Q: What is the target here, and what is the binder?

A: The target is the fibulin C-terminal Ig-like domain-containing protein from Osteoglossocephalai, possibly just one domain of it. The binder is a nanobody, numbered straight along its chain.

Q: These are the two starting sequences.
Target: MSRRRCERISCPNFMDCQNSPLRITYYQLSFQTNILIPAQIFRIGPSPAYSGDNIIISITRGNEENYFSTRKLNAFTGAVYLQRQVREPRDFLIDVEMKLLRQGTFTTFLARIYVFITTHSL
Starting nanobody: QVQLVESGGGLVQAGDSLRLSCAASGRTSSIVAMGWFRQAPGKERERVASIFLPGDRTDYADSVKGRFTISRDNAKRTLYLQMNTLKPEDTAVYYCAAKILFRPLYWGQGTQVTVSS

Computed backbone of the complex, before any changes:
């Protein structure tokens, strides 16, 4: 079973979040071609989470063939799933965007994810 | 294209240390991950250690954790595997691998490591 990744995006200084154009974190995920579908491959949310926070998760790039989907697990956590079988080794580069609503203001975080589907996990 | 050349293999005794090197040439700026694999006779090639270049995040097979260290030198475009406290079970051909997005893994030719009791 290929490793799932979970990332909490910290925003400890509200003014820094507002003044940063985009916070990007890179991830590598590796899975074998025989992974059972649907597979939860990624989770994202604020760390720390505060009362009143709410998130919107979406895939904004790299999902033109609908291999992936998102689901909000709760107000603080979104998940990404691989929903179509990949029968031959293949790579994907997807952008998963989390918009965090905190105190009436949105902050956007980007996870840029390299997804490797192989016969040997790297 | 990327070419990978391993070196540093040899015959050593159990308990010894050895450092493998992998020189990368060609379109090395496109590499997103590198790693070391090994293959013992009659066995499948297995991952030993890997490094994801954004953030230099490393991962190790359980059998080598605490004994082996993967590292790299960006200026020399070289990947290293420091192997300490070697065991006869570590005997294998060691391969360097590199990953470019949307391409199959690139492999080196391998270097033999033999650990005698």
């Amino acid at each position: 079973m290929s490793r799932r990744r979970c990332e909490r995006i910290s925003c400890p200084n509200f003014m820094d979040c507002q003044n940063s154009p985009l916070r990007i974190t890179y991830y590598q995920l590796s899975f074998q071609t025989n992974i059972l579908i649907p597979a939860q491959i990624f989770r994202i949310g604020p760390s720390p989470a505060y009362s009143g926070d709410n998130i919107i998760i979406s895939i904004t790039r790299g999902n033109e063939e609908n291999y992936f989907s998102t689901r909000k697990l709760n107000a603080f956590t979104g998940a990404v799933y691989l929903q179509r079988q990949v029968r031959e080794p293949r790579d994907f580069l997807i952008d998963v965007e989390m918009k965090l609503l905190r105190q009436g203001t949105f902050t956007t975080f980007l996870a840029r994810i390299y997804v490797f589907i192989t016969t040997h996990s790297l | 294209q990327v070419q990978l050349v391993e070196s540093g293999g040899g015959l050593v005794q159990a308990g010894d240390s050895l450092r493998l090197s992998c020189a990368a040439s060609g379109r090395t700026s496109s590499i997103v991950a590198m790693g070391w694999f090994r293959q013992a006779p009659g066995k499948e090639r297995e991952r030993v250690a890997s490094i994801f270049l954004p953030g230099d995040r490393t991962d190790y097979a359980d059998s080598v954790k605490g004994r082996f260290t993967i590292s790299r030198d960006n200026a020399k475009r070289t990947l290293y595997l420091q192997m300490n406290t070697l065991k006869p079970e570590d005997t294998a051909v060691y391969y360097c691998a590199a990953k470019i997005l949307f391409r199959p893994l690139y492999w080196g030719q391998g270097t033999q490591v033999t650990v005698s009791s």
Where do they meet?

A: On a strand-built face of the target: Tyr26, Tyr27 and Gln28, then Asp91, Phe92 and Leu93, then Tyr114 and Phe116, with Ser121 and Leu122 in loops at the edge. It is largely aromatic and greasy, with one acid, Asp91. In the starting model, the nanobody's Phe52 lies against Tyr26, Tyr27, Gln28 and Tyr114, while its Lys99 forms a salt bridge with Asp91. All of this, poses and binding verdicts alike, is predicted by computation; nothing has been measured.

Q: Take the first mutant: leucine in place of Pro54 in CDR2, which rests on the target's Tyr26, and valine in place of Phe102 in CDR3, which lies on Asp91 and hydrogen-bonds to it through its backbone. What is the expected outcome relative to the running best, for now the starting design?

A: Likely impaired, by a wide margin, so the start remains the running best. The model finds no placement it trusts, so new contacts can't be read. Valine is smaller than phenylalanine and lacks its ring, which may matter, but the two swaps can't be separated.

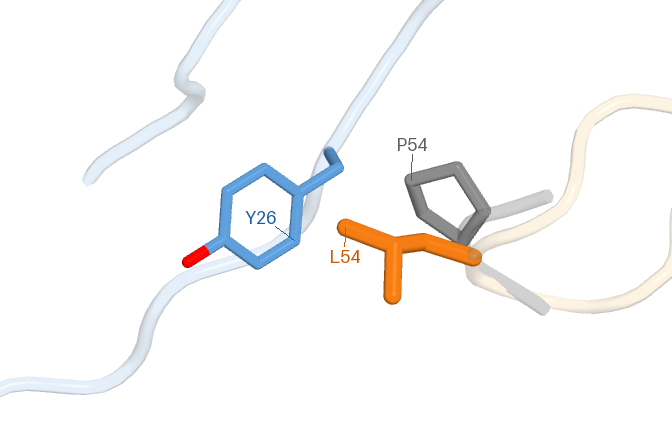
Leucine in place of the binder's Pro54, laid onto the earlier pose, with the old side chain gray, the new one orange and the target's Tyr26 blue. Only one of the repeated predictions is pictured each time, with dashes for its possible hydrogen bonds; the text counts only contacts that most of the models share.

Q: Next, isoleucine in place of Phe52, the CDR2 ring among Tyr26, Tyr27, Gln28 and Tyr114, with arginine in place of Ile100, a CDR3 residue that only grazes Asp91. What do these swaps do to the interaction?

A: They are predicted to loosen it greatly, and the running best is unchanged. The modelled interface is too uncertain to list contacts. Isoleucine is greasy but not aromatic, so lost ring contact with the target's tyrosines is a plausible cause, though the new arginine may share the blame.

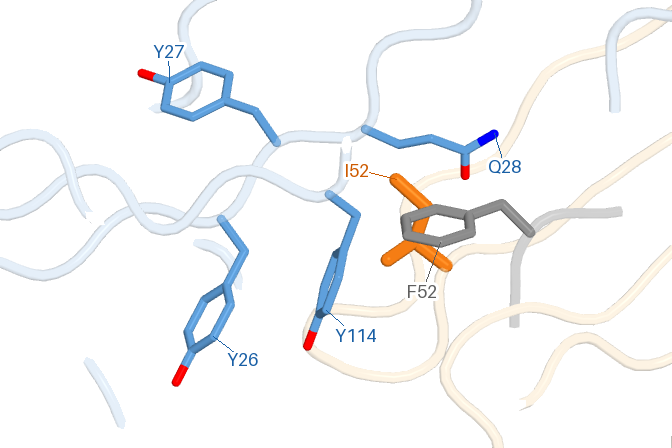
Isoleucine in place of the binder's Phe52, near the target's Tyr26, Tyr27, Gln28 and Tyr114.

Q: Now a triple mutant: glutamate in place of Asp59, which lightly touches the target's Arg3; methionine in place of Lys99, which pairs with Asp91 and lies on Phe116 and Leu122; and glycine in place of Leu101, which sits against Asp91, Leu93 and Tyr114. Does it help or harm binding?

A: It harms it, and severely, by prediction. The running best stays put. No dependable pose emerges. Methionine can't supply the positive charge that answers Asp91, and glycine has no side chain to cover the greasy patch; either loss could contribute.

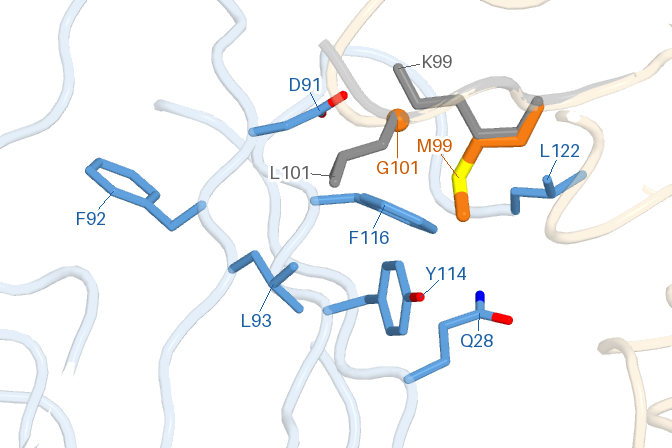
Methionine in place of the binder's Lys99 and glycine in place of Leu101, laid onto the earlier pose, with the target's Asp91, Leu93, Tyr114, Phe116 and Leu122 among the residues drawn.

Q: What verdict for isoleucine in place of Val32, a CDR1 residue resting on Tyr114, together with asparagine in place of Lys99, the partner of Asp91?

A: Unfavourable: predicted binding drops sharply, and the running best is kept. The contacts are left unresolved. Asparagine is polar but uncharged, so losing the salt bridge is a reasonable suspect; the isoleucine swap isn't tested alone.

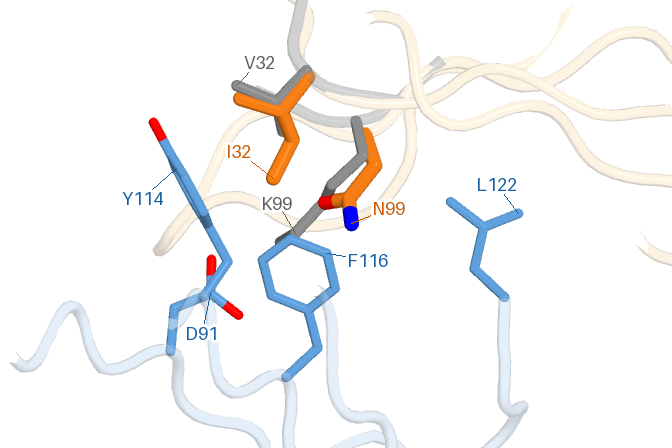
Asparagine in place of the binder's Lys99 and isoleucine in place of Val32, laid onto the earlier pose, with the target's Asp91, Tyr114, Phe116 and Leu122.

Q: What is expected of leucine in place of Ala33, a small CDR1 residue just brushing Gln28 and Leu122, with tyrosine in place of Lys99?

A: Likely much impaired relative to the running best, which doesn't change. The model can't place the new side chains reliably. Tyrosine brings a ring but no positive charge for Asp91, which may be the problem, unless the larger residue at 33 is.

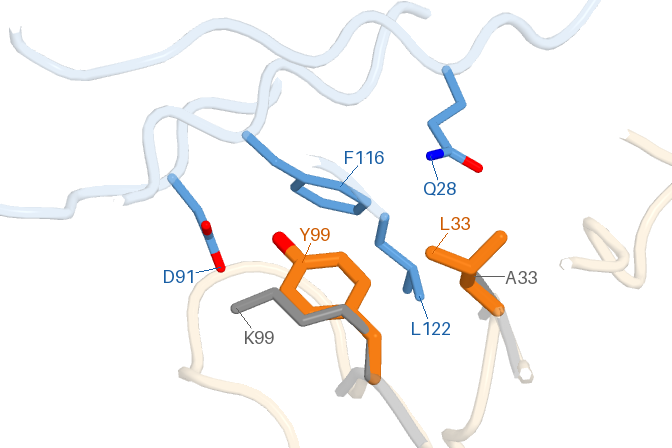
Tyrosine in place of the binder's Lys99 and leucine in place of Ala33, laid onto the earlier pose, with the target's Gln28, Asp91, Phe116 and Leu122.

Q: Then asparagine in place of Ala33, alanine in place of Pro54 on Tyr26, and glutamine in place of Leu105, a CDR3 residue against Leu122. What happens to the interaction?

A: It is expected to loosen by a large margin, leaving the running best as it was. No contact can be assigned with confidence. Two of the swaps put polar groups near a greasy surface, which may be costly, but nothing here isolates any one of them.

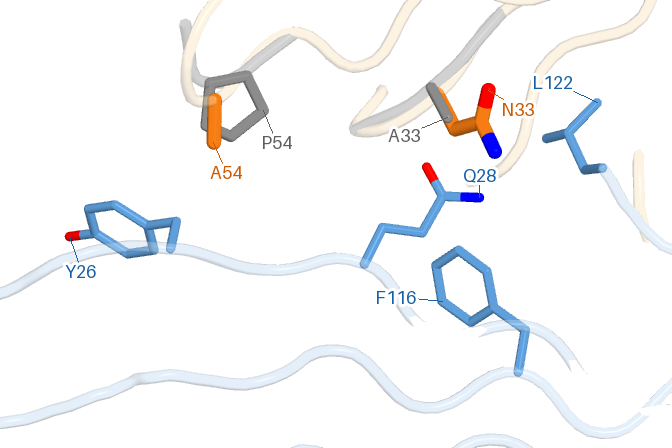
Asparagine in place of the binder's Ala33 and alanine in place of Pro54, laid onto the earlier pose, with the target's Tyr26, Gln28, Phe116 and Leu122.

Q: Does this mutant help or harm: tryptophan in place of Ala33, tyrosine in place of Gly35, which has no steady contact with the target, and tyrosine in place of Arg103, which sits at the fringe of Asp91?

A: It harms binding, by prediction, though less drastically than the mutants so far. The running best holds. The pose is again unreliable. Two very small CDR1 residues become bulky ones, so crowding is a fair guess.

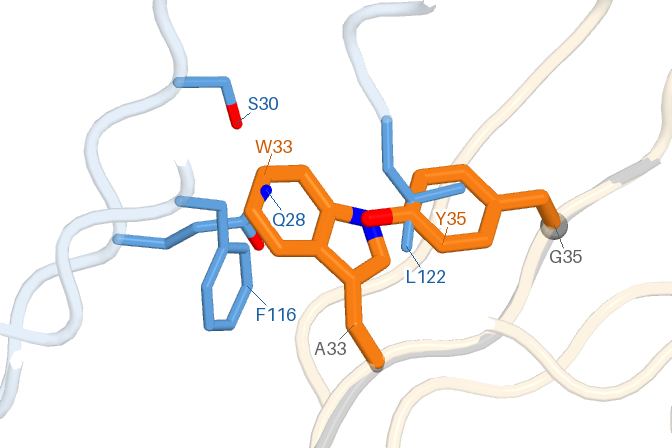
Tryptophan in place of the binder's Ala33 and tyrosine in place of Gly35, laid onto the earlier pose, with the target's Gln28, Ser30, Phe116 and Leu122.

Q: What verdict for tyrosine in place of Pro54, which touches Tyr26, and tyrosine in place of Phe102, which lies on Asp91 and holds it with a backbone hydrogen bond?

A: Favourable: predicted binding goes up, and this mutant becomes the running best. Tyr54 now reaches Tyr114 as well as Tyr26, while Tyr102 keeps both of its predecessor's contacts. The added aromatic surface at 54 may help, but the pair can't be split.

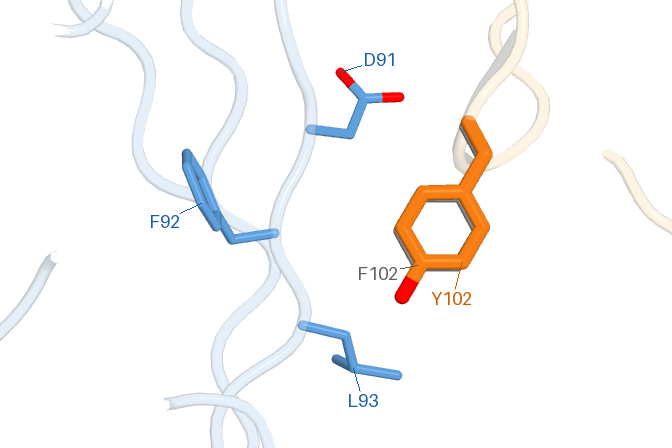
Tyrosine in place of the binder's Phe102, near the target's Asp91, Phe92 and Leu93.

Q: From that new best, what is expected of proline in place of Tyr54, serine in place of Arg57, and alanine in place of Thr58? Arg57 hydrogen-bonds to the backbone of Tyr26 but sits near the target's Arg5; Thr58 has no steady contact.

A: Likely improved, so all three swaps carry forward. Pro54 keeps contact with both Tyr26 and Tyr114; Ser57 and Ala58 make no steady contact. Relief from the two like charges, Arg57 and Arg5, is one possible reason, though it costs a hydrogen bond and the swaps came together.

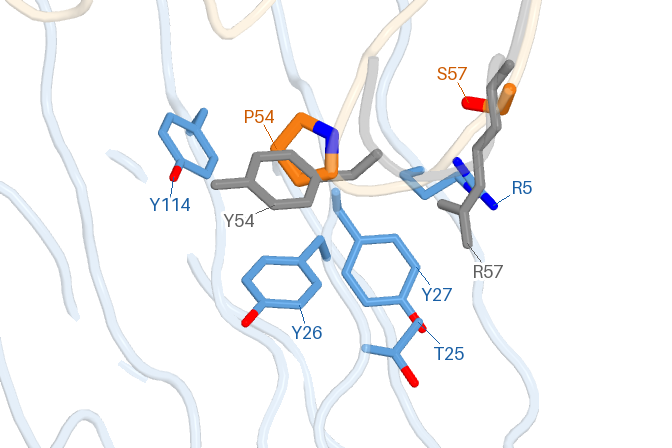
Proline in place of the binder's Tyr54 and serine in place of Arg57, with the target's Arg5, Thr25, Tyr26, Tyr27 and Tyr114.

Q: What do methionine in place of Lys99 and alanine in place of Leu101 do to the interaction? In the running best, Lys99 pairs with Asp91 and lies on Phe116; Leu101 covers Asp91, Leu93 and Tyr114.

A: They are predicted to loosen it badly, so neither is kept. The modelled contacts dissolve into uncertainty. The mutant gives up a positive charge and shrinks a greasy side chain at once, and either could account for the fall.

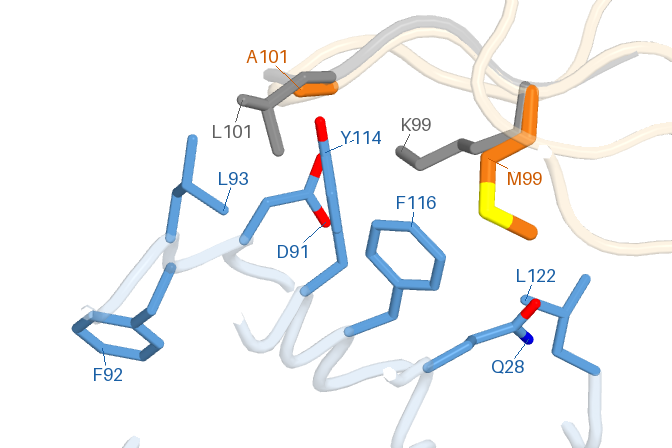
Methionine in place of the binder's Lys99 and alanine in place of Leu101, laid onto the earlier pose, with the target's Asp91, Leu93, Tyr114 and Phe116 among the residues drawn.

Q: Does a single swap, valine in place of Ala33, help or harm? The alanine just brushes Gln28.

A: It helps, by prediction, and becomes part of the running best. Val33 now rests on the target's Phe116. With no other change to share the credit, the modest gain in greasy surface is the likely reason.

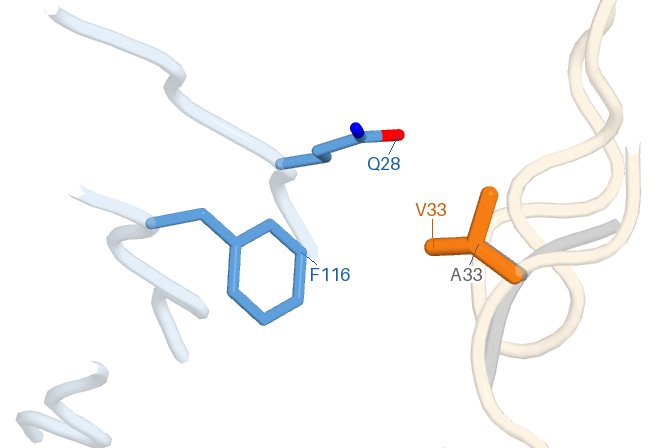
Valine in place of the binder's Ala33, near the target's Gln28 and Phe116.

Q: What verdict for leucine in place of Val32 on Tyr114, leucine in place of Phe52 among the tyrosines, and tyrosine in place of Lys99 beside Asp91?

A: Unfavourable: predicted binding falls steeply, and the running best stands. No trustworthy contacts remain to compare. The mutant loses both the ring at 52 and the charge at 99, a likely but unseparated pair of causes.

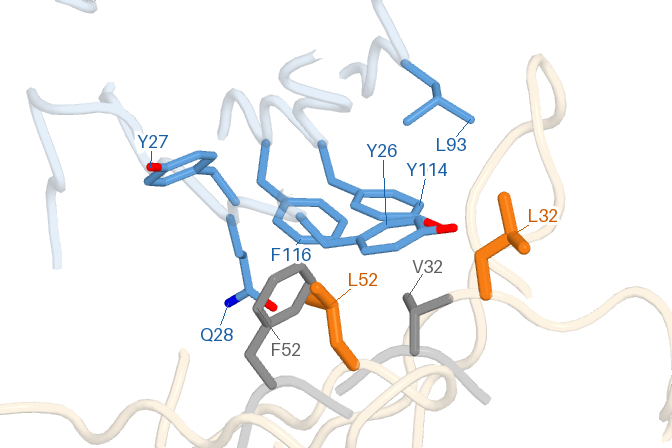
Leucine in place of the binder's Phe52 and Val32, with the target's Tyr26, Tyr27, Gln28, Leu93, Tyr114 and Phe116.

Q: What is expected of isoleucine in place of Val32, phenylalanine in place of Leu101, and alanine in place of Tyr102, whose side chain lies on Asp91?

A: Likely impaired, so the running best remains. Yet Ile32 adds Phe116 to its Tyr114 contact, and Phe101 adds Phe92 to its predecessor's set. Ala102 keeps the backbone hydrogen bond to Asp91 but loses the side-chain contact, and Pro54 lets go of Tyr114. Those losses may outweigh the gains.

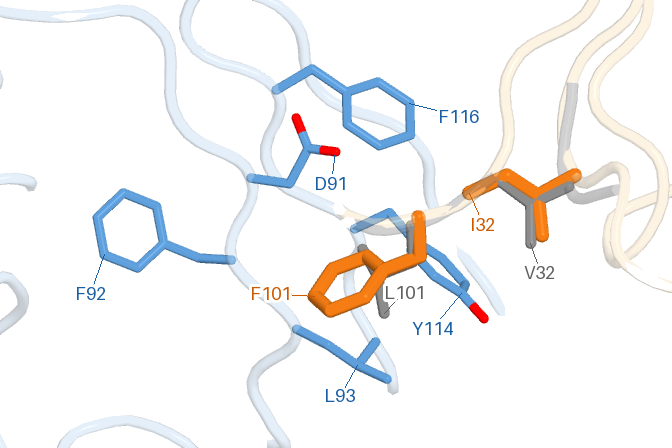
Phenylalanine in place of the binder's Leu101 and isoleucine in place of Val32, with the target's Asp91, Phe92, Leu93, Tyr114 and Phe116.

Q: What do leucine in place of Phe52, glutamate in place of Pro54, and phenylalanine in place of Tyr102 do to the interaction? Pro54 touches Tyr26 and Tyr114.

A: They are predicted to loosen it greatly, and none is adopted. Leu52 still meets all four of its old neighbours, Phe102 keeps Tyr102's contacts, and Val33 gains Gln28. Only Glu54 loses a partner, Tyr114. The contacts alone don't explain so large a drop.

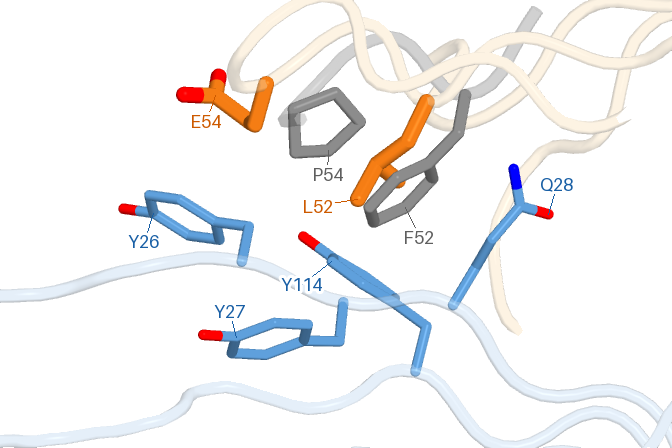
Leucine in place of the binder's Phe52 and glutamate in place of Pro54, with the target's Tyr26, Tyr27, Gln28 and Tyr114.

Q: Does it help or harm to put tyrosine in place of Ser50, a CDR2 residue grazing Leu122, and valine in place of Phe52?

A: It harms binding severely, by prediction, and the running best is retained. Tyr50 gains hydrogen bonds to Gln28, but Val52 keeps only Tyr114, Pro54 loses Tyr114, and the binder's Arg47 nears the target's Arg3. The new polar contacts apparently don't repay the lost aromatic surface.

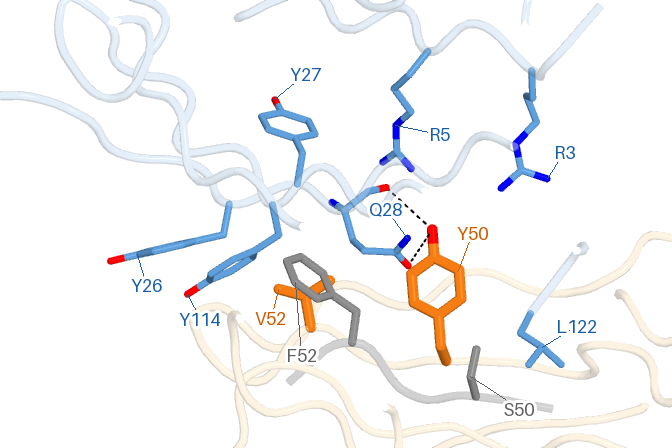
Valine in place of the binder's Phe52 and tyrosine in place of Ser50, with the target's Arg3, Arg5, Tyr26, Tyr27, Gln28, Tyr114 and Leu122.

Q: What verdict for leucine in place of Ser50, threonine in place of Phe52, and phenylalanine in place of Leu101?

A: Unfavourable: predicted binding drops sharply, with no change to the running best. The interface can't be modelled with confidence. Threonine is small and partly polar, a poor match for Phe52's aromatic surroundings, though the other swaps may contribute.

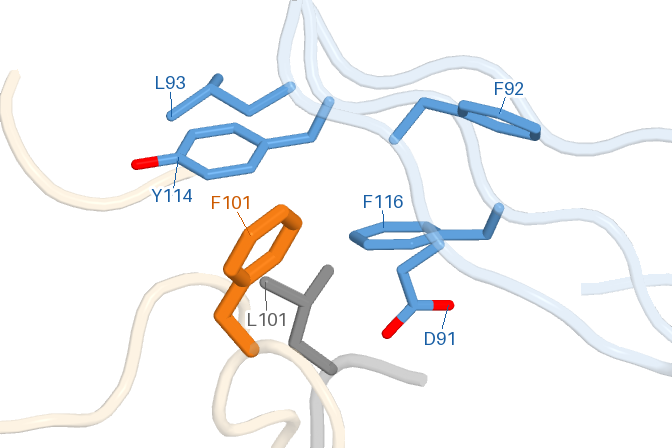
Phenylalanine in place of the binder's Leu101, with the target's Asp91, Phe92, Leu93, Tyr114 and Phe116.

Q: What is expected of tryptophan in place of Phe52, on its own?

A: Likely much impaired; Phe52 stays. Trp52 touches the same four residues, Tyr26, Tyr27, Gln28 and Tyr114, but Pro54 loses both Tyr26 and Tyr114. The larger ring system may displace its neighbour.

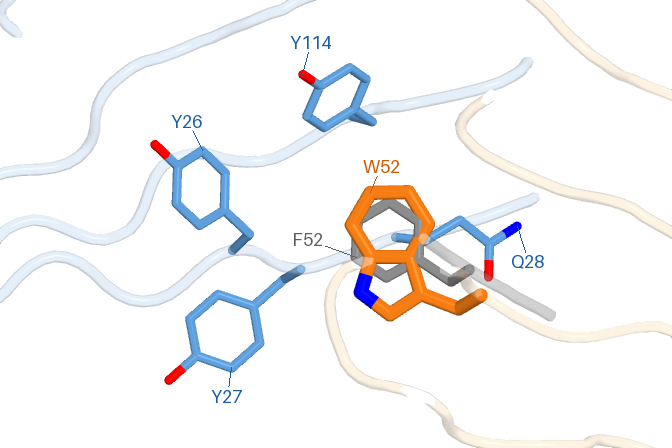
Tryptophan in place of the binder's Phe52, near the target's Tyr26, Tyr27, Gln28 and Tyr114.

Q: What do aspartate in place of Tyr102 and lysine in place of Arg103, at the fringe of Asp91, do to the interaction?

A: They are predicted to loosen it, and the running best is unchanged. Asp102 keeps the backbone hydrogen bond but brings a negative charge close to the target's Asp91, a likely source of repulsion. Lys103 still only grazes Asp91, and Pro54 loses Tyr114.

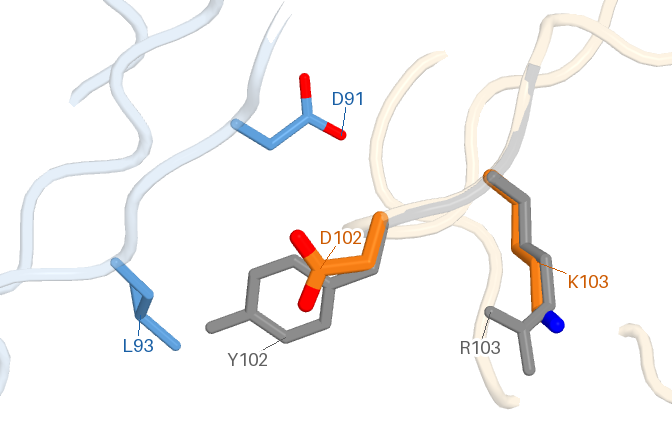
Aspartate in place of the binder's Tyr102 and lysine in place of Arg103, with the target's Asp91 and Leu93.

Q: Does asparagine in place of Leu101, alone, help or harm?

A: It harms binding, by prediction, and is not kept. Asn101 holds Tyr114 but loses Asp91 and Leu93; Pro54 also loses Tyr114, and Arg47 nears the target's Arg3. A polar side chain probably suits this greasy patch poorly.

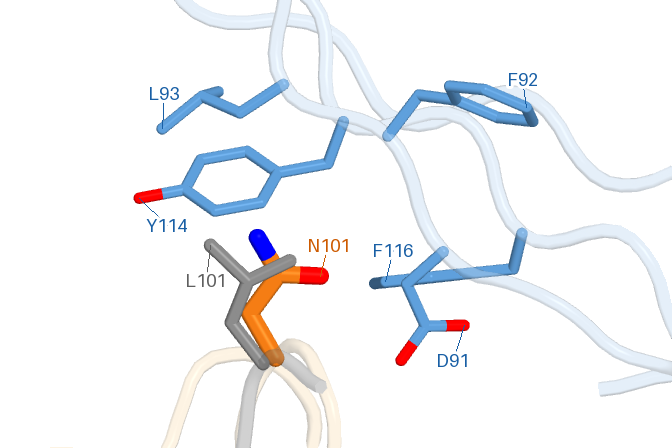
Asparagine in place of the binder's Leu101, with the target's Asp91, Phe92, Leu93, Tyr114 and Phe116.

Q: Which design ends up best overall?

A: The one that takes valine at 33. It differs from the start by Val33, Ser57, Ala58 and Tyr102, with Pro54 back in place, and is predicted to bind far better than the start.
Final nanobody: QVQLVESGGGLVQAGDSLRLSCAASGRTSSIVVMGWFRQAPGKERERVASIFLPGDSADYADSVKGRFTISRDNAKRTLYLQMNTLKPEDTAVYYCAAKILYRPLYWGQGTQVTVSS

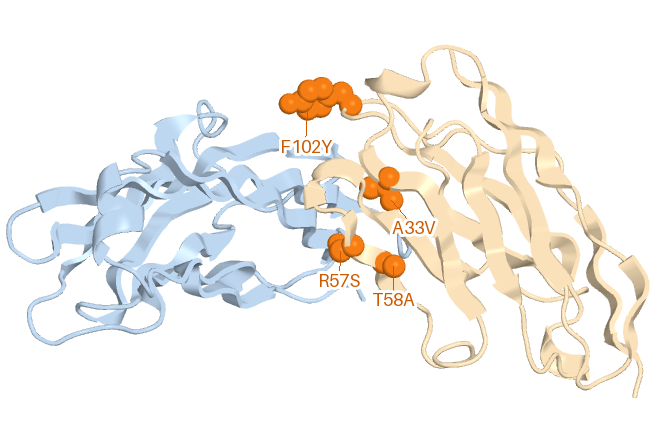
The whole final complex, target pale blue and binder pale orange, with the side chains that differ from the start as orange spheres.

Q: So what does this target want from a binder?

A: The predictions favor phenylalanine at binder position 52, against the target's Tyr26, Tyr27, Gln28 and Tyr114. Tryptophan alone fares far worse there, and every mutant with a smaller replacement falls too, though always with companion swaps. At 99 they favor lysine, facing Asp91: methionine, asparagine and tyrosine all appear in mutants that drop sharply, but never alone. At 101, leucine suits the patch around Leu93 and Tyr114; asparagine alone is worse, and glycine, alanine and phenylalanine appear only in losing combinations.

Q: And the remaining positions?

A: At 33, a modest greasy residue is favored: valine alone improves on alanine, while mutants with leucine, tryptophan or asparagine do worse, in company. At 102, tyrosine is the best-supported choice, and a negative charge beside Asp91 is best avoided. Position 54 appears in improved designs as both tyrosine and proline, so its preference is unsettled. Keeping valine at 32 and leucine at 105 is the cautious course, since their replacements were tried only in losing groups. Serine at 57 removes a positive charge near the target's Arg5, but its own effect remains untested.